The target is HypA, a hydrogenase maturation factor from Bacillota: MHELGIVFHIINSLESVGRENQLTQVANVTLEIGEVSGVVDSYLKDCWKWASEKSSLLRGAKLITQEIPAVTYCEDCHQTYGTVEHGKVCPFCLGGNTYLVAGNEFNIKEIEAC

The starting binder is an antibody Fv: VH: QVQLVQSGAEVKKPGSSVKVSCKASGYDFKIHNTHWVRQAPGQGLEWMGEILALFDTTDYNQRFKGRVTITADESTSTAYMELSSLRSEDTAVYYCAREGDEVLPALDIWGQGTLVTVSS VL: DIVMTQTPLSLSVTPGQPASISCRSSQSLLNYLNYIDLHWYLQKPGQSPQLLIYEASKRFSGVPDRFSGSGSGTDFTLKISRVEAEDVGVYYCMQSVSDPWTFGQGTKLEIK

This is the structural model for those sequences.
Amino acid sequence: MHELGIVFHIINSLESVGRENQLTQVANVTLEIGEVSGVVDSYLKDCWKWASEKSSLLRGAKLITQEIPAVTYCEDCHQTYGTVEHGKVCPFCLGGNTYLVAGNEFNIKEIEAC
Amino acid sequence: QVQLVQSGAEVKKPGSSVKVSCKASGYDFKIHNTHWVRQAPGQGLEWMGEILALFDTTDYNQRFKGRVTITADESTSTAYMELSSLRSEDTAVYYCAREGDEVLPALDIWGQGTLVTVSS
Amino acid sequence: DIVMTQTPLSLSVTPGQPASISCRSSQSLLNYLNYIDLHWYLQKPGQSPQLLIYEASKRFSGVPDRFSGSGSGTDFTLKISRVEAEDVGVYYCMQSVSDPWTFGQGTKLEIK
Repeated sequence: MHELGIVFHIINSLESVGRENQLTQVANVTLEIGEVSGVVDSYLKDCWKWASEKSSLLRGAKLITQEIPAVTYCEDCHQTYGTVEHGKVCPFCLGGNTYLVAGNEFNIKEIEAC
Repeated sequence: QVQLVQSGAEVKKPGSSVKVSCKASGYDFKIHNTHWVRQAPGQGLEWMGEILALFDTTDYNQRFKGRVTITADESTSTAYMELSSLRSEDTAVYYCAREGDEVLPALDIWGQGTLVTVSS
Repeated sequence: DIVMTQTPLSLSVTPGQPASISCRSSQSLLNYLNYIDLHWYLQKPGQSPQLLIYEASKRFSGVPDRFSGSGSGTDFTLKISRVEAEDVGVYYCMQSVSDPWTFGQGTKLEIK
């Protein structure tokens, strides 16, 4: 339930970048969002639409989201596997000595601005 | 001044429901999540759930799912928590609390608490 | 659910002496924006909880500088450099990295 706070964070960061680089308008913002980050894409975009209209730099900017698949590494057998399908138990060796190596990210990948 | 003011103490019978109100003032209520936290006598704090009034979006602690309903009235800047099918174990002080500014996911302003006593 | 474990559960301190409270989480409290979603509250006798430290180490507005927080990952510490009478109450750590939000059991601080 923090998508609005995330959006404010992004807006504040981009406004700072805009001031430092003398930007006047942002057309697109592309985010990378991990599959298991817990972020609800449609809700994030609703929050963005509402909040970005309050920023002269970001008014009308489109938010583009790209999913990063969740991947888990097994320390017991040194294999990687899809996290959502198998969870914490390695499908190759049935070991439980596993940890997430991708899929919990949240990055501002790029912006298109002038 | 920023504050949350809750409704008064209530005495309830088992099997009934209670609805506690939380009136916000001094800030833009609709863009801050309002949380509900309870504390049984002599016990610690237990998170019950939250609401963002702007989008009417709720989230609940699964321990209470099916018994707790959190709502908000944007026009009065008031959040509500309703707990149904009350048991003696639900005797507690119920707090509302505001989630802080933009990137501060902490509870920075708390209501005064509402004692709900469930007894036969 | 993320389990938050506080140590000690009770602490009795001579005025002017330091105090230290530990909080351990069952999983990392680092969120995907690289903030630490660990917060400390004080509940004075008969009062609502009040925020002391947010994001593990940042003092909330109006909190005296004798309060400090530290830690990362799963291990966190609240320190009071010199305990005063007004510091009496129950201290709670709380995580806000995942639902449900969870609190430690509380640490009761008393003056001896």

The site centres on two helical stretches of HypA, Leu4 to Asn12 and Tyr43 to Trp50. It also takes in the N-terminal Met1 and His2, the loop residues Ser37 and Val39, and Phe106 on a strand. Binder residues are labelled heavy or light, and residues without a chain label belong to the target. Numbering is sequential along each chain and follows no antibody scheme. All structures and binding outcomes here are computed, not measured.

Trial 1 is heavy L52W/E102M with light Y35F, and this variant is predicted to bind far worse than the start. In the starting complex, heavy Leu52 rests on Leu4, heavy Glu102 lies against Phe8 and hydrogen-bonds to Asn12, and light Tyr35 hydrogen-bonds to His9. The variant cannot be placed reliably on the target, so the added bulk and the missing polar groups are only suspects.

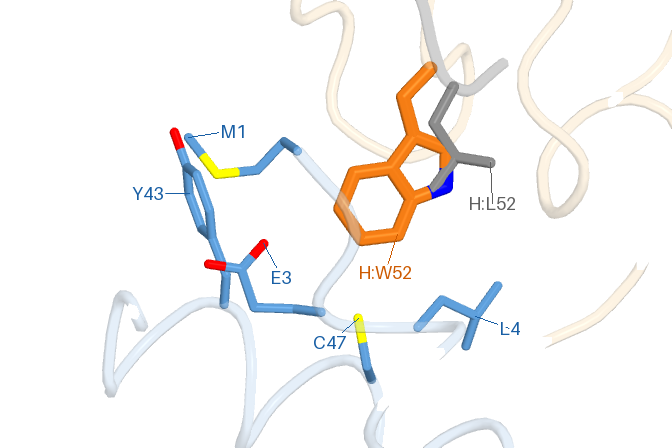
Heavy L52W near target Leu4, Tyr43 and Cys47, with the old side chain gray, the new one orange and target residues blue. Each close-up shows one of several predicted models, with close polar atoms joined by dashes; the description keeps to bonds found in a majority of the models.

In trial 2, heavy E102Y gives an interface predicted to be better than that of the start. This CDR-H3 tyrosine keeps the Phe8 contact and the Asn12 hydrogen bond, and also packs against Gly5, His9 and Asn12, although heavy Val103 leaves His9. The ring probably suits the flat patch that a glycine leaves on the helix. This becomes the running best.

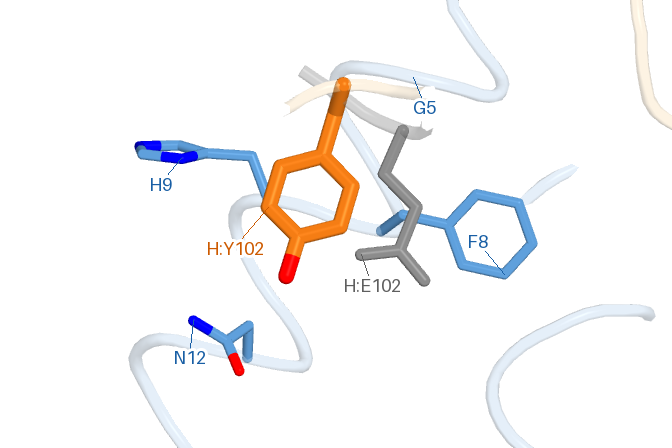
Heavy E102Y with target Gly5, Phe8, His9 and Asn12.

Relative to the running best, heavy Y102T in trial 3 weakens the modelled association. Threonine still meets Gly5 and Phe8, but it appears too short to follow the helix to His9 and Asn12. The tyrosine stays.

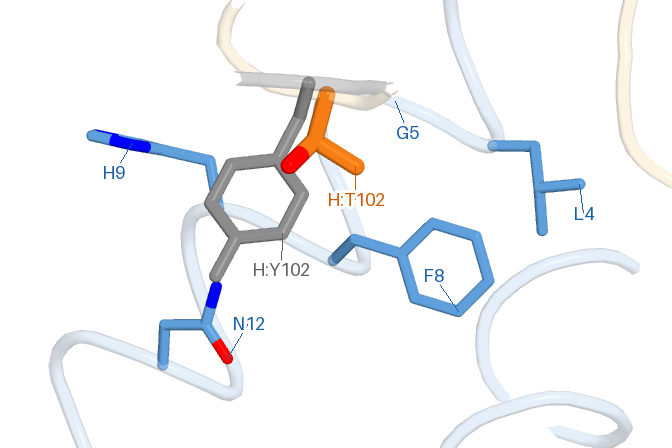
Heavy Y102T with target Gly5, Phe8, His9 and Asn12.

Trial 4, heavy I31A/Y102N with light Y32P, brings a large loss in predicted affinity. Heavy Ala31 still meets Trp50, but heavy Asn102 only grazes Asn12. In CDR-L1, light Tyr32 covers Ile6, Ser37, Val39 and Phe106, whereas proline reaches just Met1, leaving light Leu33 to pick up Ile6. Two patches thin out together, and either could be responsible.

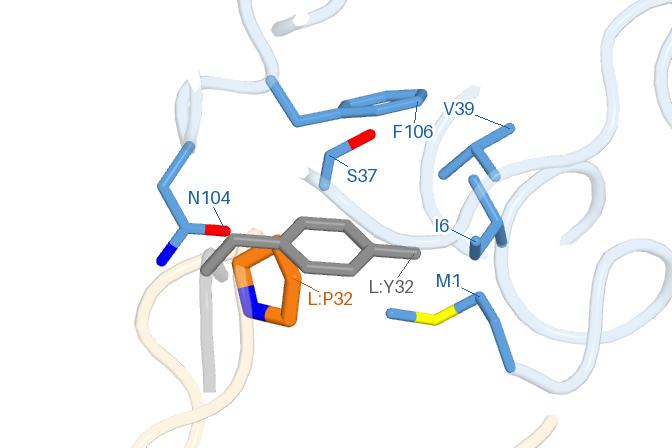
Light Y32P with target Met1, Ile6, Ser37, Val39 and Phe106.

If we introduce light Y32F alone, as in trial 5, predicted binding holds about steady. Phenylalanine keeps Ile6, Val39 and Phe106 and gives up Ser37, which suggests that the hydroxyl adds little in this setting. The running best is unchanged.

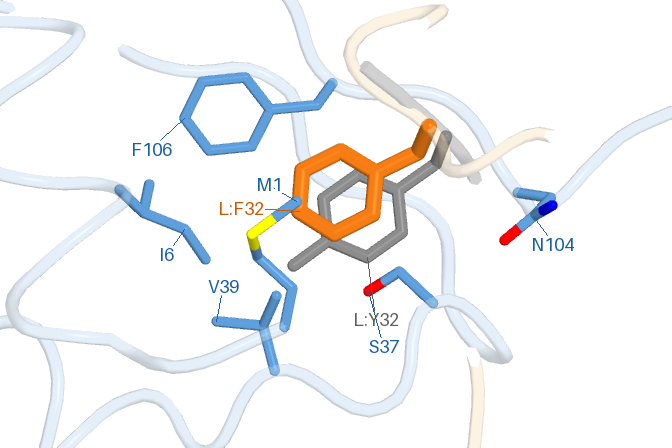
Light Y32F with target Ile6, Ser37, Val39 and Phe106.

After heavy N33Y with light L33F/P100H, in trial 6, computed binding is stronger. In CDR-H1, heavy Asn33 hardly reaches His2, while the tyrosine leans on it and hydrogen-bonds to Tyr43. Light Phe33 adds Ile6 and His9 to the leucine's Met1 and Phe106. Light position 100, in CDR-L3, makes no lasting contact either way. Nearby, light Asn31 gains Met1, light Tyr32 bonds to the Ser37 backbone, and light Val97 forms a main-chain hydrogen bond with Met1. The credit cannot be divided, and all three changes carry forward.

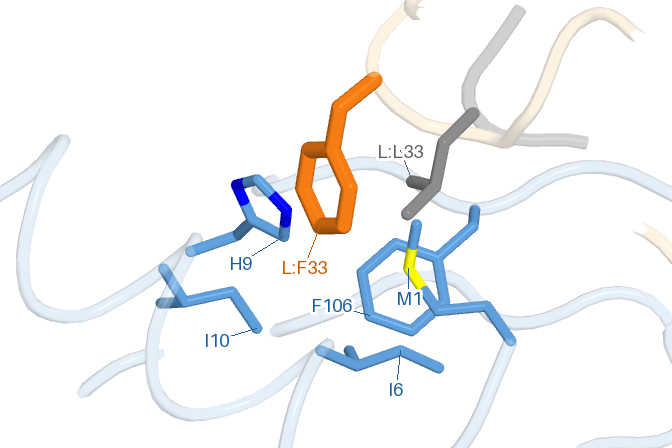
Light L33F with target Met1, Ile6, His9 and Phe106.

For heavy I31N with light F33L/V97I, trial 7, the interface is predicted to bind far worse. In the running best, heavy Ile31 sits on Trp50, light Phe33 spans Met1, Ile6, His9 and Phe106, and light Val97 bonds to the Met1 backbone. No dependable binding mode emerges for the variant, so contacts cannot tell us which change does the damage.

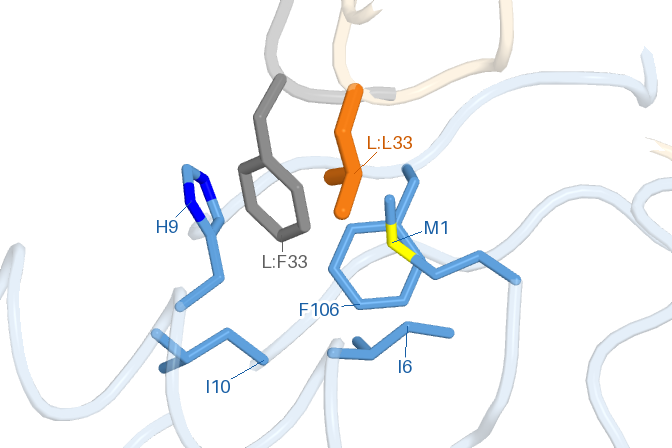
Light F33L with target Met1, Ile6, His9 and Phe106.

Trial 8 combines heavy Y102G with light N31D/F33L, and its modelled interface is far worse than that of the running best. Heavy Gly102 keeps only a faint contact with Gly5, light Asp31 all but leaves Met1, and the light Val97 backbone bond goes. Light Leu33 loses just Ile6. Heavy Leu52 and heavy Val103 gain Leu4 and His9, respectively. Removing the ring from the helix is a plausible cause, though it is not isolated here.

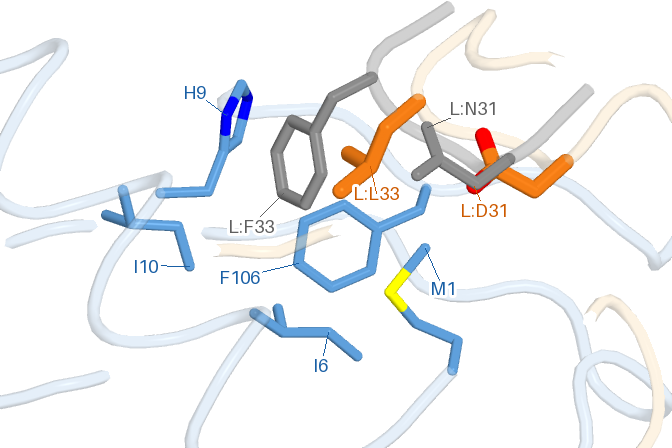
Light N31D/F33L with target Met1, Ile6, His9 and Phe106.

Against the running best, heavy Y33Q/Y102H with light Y32V in trial 9 greatly weakens the predicted association. Heavy Gln33 holds His2 without bonding to Tyr43, heavy His102 covers only Gly5 and Phe8, and light Val32 retains only Phe106. The light Val97 backbone bond is lost too, while heavy Leu52 gains Leu4. Shrinking three tyrosines at once may simply uncover too much of the site.

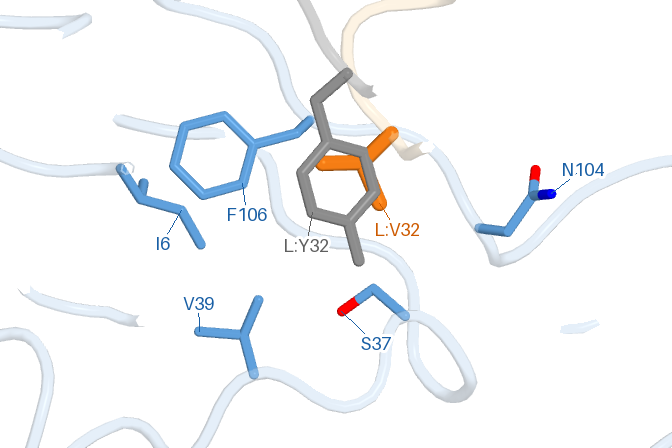
Light Y32V with target Ile6, Ser37, Val39 and Phe106.

Trial 10, heavy T57Y/Y102H with light V97L, shows a loss in computed affinity. In CDR-H2, heavy Tyr57 stays against Tyr43 but lacks the threonine's hydrogen bond, and heavy His102 has no stable hold on the helix. Light Leu97 keeps the Met1 bond, as a main-chain interaction can. Light Tyr32 slips off Ile6 and Val39, and new contacts from heavy Glu50 to His2 and heavy Val103 to His9 apparently do not compensate.

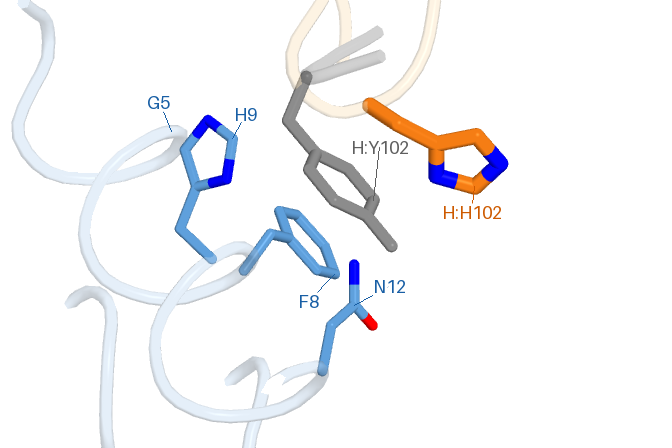
Heavy Y102H with target Gly5, Phe8, His9 and Asn12.

If we introduce heavy Y33H with light Y32L/F33L, in trial 11, we see tighter predicted binding. Heavy His33 keeps His2 but drops the Tyr43 bond. Light Leu32 lies against Ser37 and Phe106, giving up Ile6, Val39 and the hydrogen bond to Ser37, while light Leu33 keeps all the phenylalanine's partners. Heavy Leu52 gains Leu4, and the light Val97 backbone bond disappears. These contacts do not explain the improvement; perhaps the smaller side chains let the loops settle more comfortably together. All three changes enter the running best.

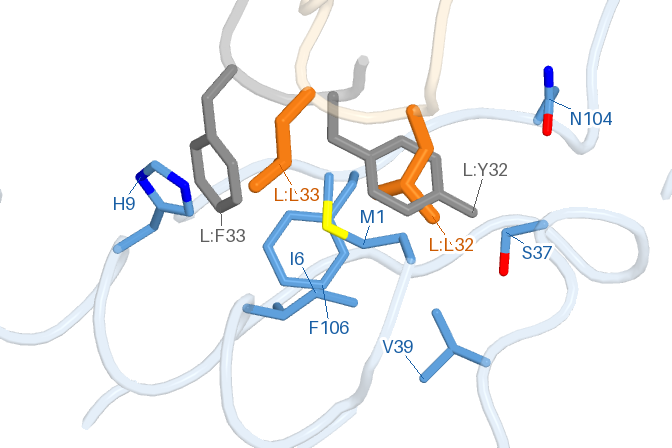
Light Y32L/F33L with target Met1, Ile6, His9, Ser37 and Phe106.

After light L32Y alone, in trial 12, modelled binding is much weaker. The restored tyrosine keeps Phe106 but trades Ser37 for Met1, and does not recover its former seat on Ile6 and Val39. Since earlier running bests carry this tyrosine, its fit probably depends on the surrounding residues. The leucine stays.

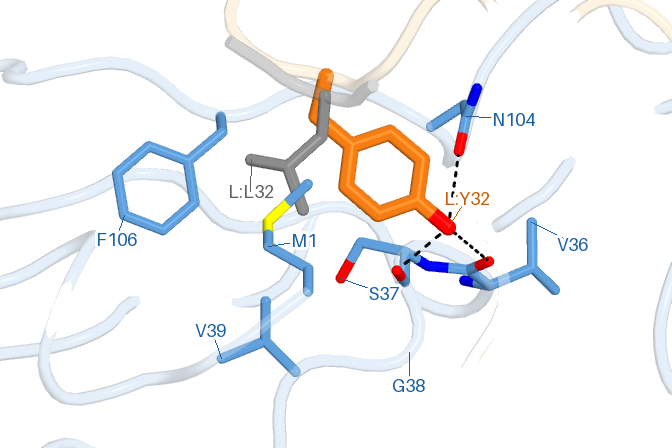
Light L32Y with target Met1, Ser37, Val39 and Phe106.

The trial 13 variant, heavy L52I/E99Y with light W101N, is predicted to bind far worse. Heavy Ile52 only brushes Leu4 and Tyr43, where leucine packs against Leu4. Heavy Tyr99 touches His2 without the glutamate's hydrogen bond, and light Asn101 loses the tryptophan's marginal contact with His2. Heavy Thr57 also loses its bond to Tyr43, and light Tyr35 leaves His9. His2 may prefer a carboxylate partner, but the effects cannot be separated.

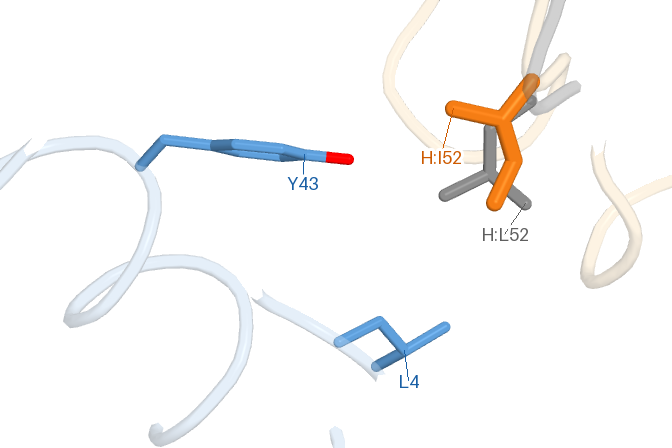
Heavy L52I with target Leu4 and Tyr43.

In trial 14, light L33Y gives a computed interface worse than that of the running best. Tyrosine keeps Ile6 and His9 but loses Met1 and Phe106, and light Leu32 takes over Met1 from light Asn31. Phenylalanine reaches all of these in an earlier background, so the hydroxyl may be what sits badly in this largely nonpolar patch.

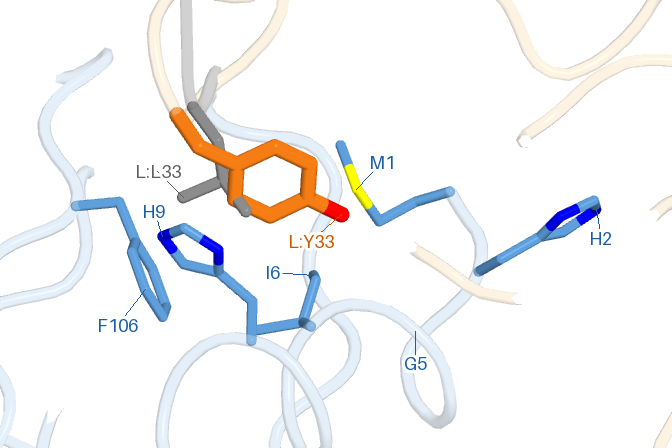
Light L33Y with target Met1, Ile6, His9 and Phe106.

Relative to the running best, heavy F55W in trial 15 sharply weakens the predicted association. Heavy Phe55, in CDR-H2, lies on Tyr43, Asp46 and Cys47. Tryptophan exchanges Asp46 for Leu4 and Trp50, and heavy Glu50 gains packing against His2. The contacts alone do not account for so large a drop, though the bigger ring may fit this surface less well.

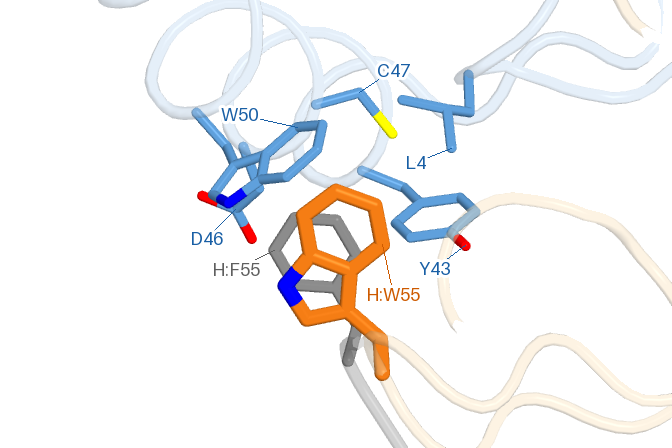
Heavy F55W with target Leu4, Tyr43, Asp46, Cys47 and Trp50.

Trial 16, heavy F55I/T57E/Y102Q, gives a large loss in expected affinity. Heavy Ile55 keeps Tyr43 and Cys47 but loses Asp46. Heavy Glu57 touches Tyr43 without a hydrogen bond and brings its negative charge close to Glu3. Heavy Gln102 makes no persistent contact, while heavy Leu54 gains Leu4. Charge repulsion and lost aromatic packing could both contribute.

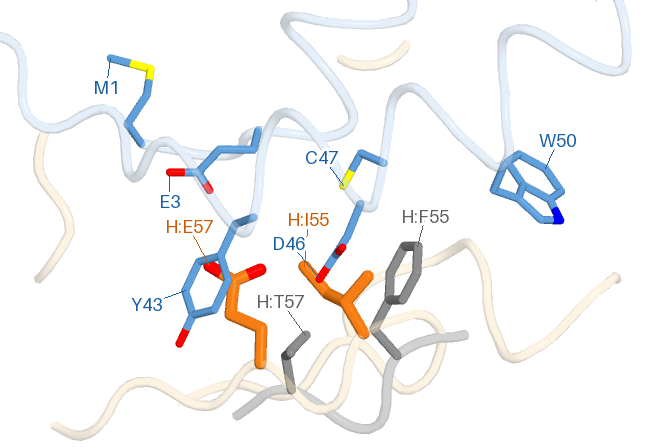
Heavy F55I/T57E with target Glu3, Tyr43, Asp46 and Cys47.

The best design overall is the one from trial 11: VH: QVQLVQSGAEVKKPGSSVKVSCKASGYDFKIHHTHWVRQAPGQGLEWMGEILALFDTTDYNQRFKGRVTITADESTSTAYMELSSLRSEDTAVYYCAREGDYVLPALDIWGQGTLVTVSS VL: DIVMTQTPLSLSVTPGQPASISCRSSQSLLNLLNYIDLHWYLQKPGQSPQLLIYEASKRFSGVPDRFSGSGSGTDFTLKISRVEAEDVGVYYCMQSVSDHWTFGQGTKLEIK

It differs from the start by heavy N33H/E102Y and light Y32L/P100H, with light position 33 back at leucine. Its interface is modelled with confidence, and it is predicted to bind far better than the start.

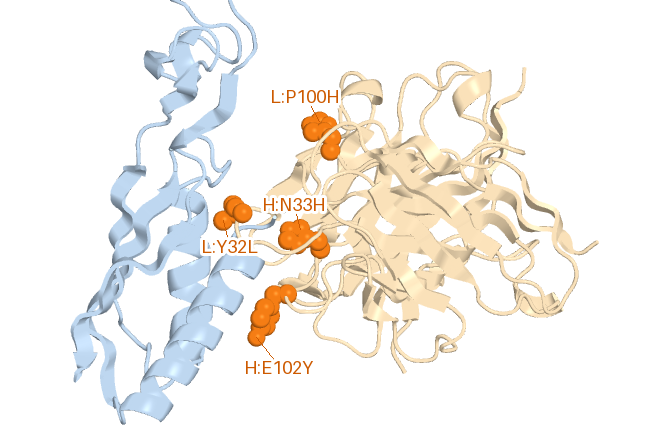
The whole final complex, with the target pale blue, the binder pale orange and the side chains that differ from the start as orange spheres.

The predictions favor a tyrosine at heavy 102, lying along Gly5, Phe8, His9 and Asn12. It beats glutamate and threonine directly, and every combination that replaces it fares worse. Around Phe106, they favor leucines at light 32 and 33, the first reaching Ser37 and the second Met1, Ile6 and His9. On Tyr43, Asp46 and Cys47, they favor phenylalanine at heavy 55.

The supporting contacts are less certain, because none is tested alone. Heavy Ile31 and heavy Leu54 give Trp50 nonpolar partners, as heavy Leu52 does for Leu4, and heavy Thr57 hydrogen-bonds to Tyr43. His2 takes hydrogen bonds from heavy Glu50 and heavy Glu99, with heavy His33 alongside, while light Asn31 and light Tyr35 cover Met1 and His9.

In this final setting, the predictions argue against a smaller residue at heavy 102, tyrosine at light 32 or 33, tryptophan at heavy 55 and, more tentatively, an acidic side chain near Glu3. They appear to favor side chains sized to each patch, even where a larger one would touch more of the target.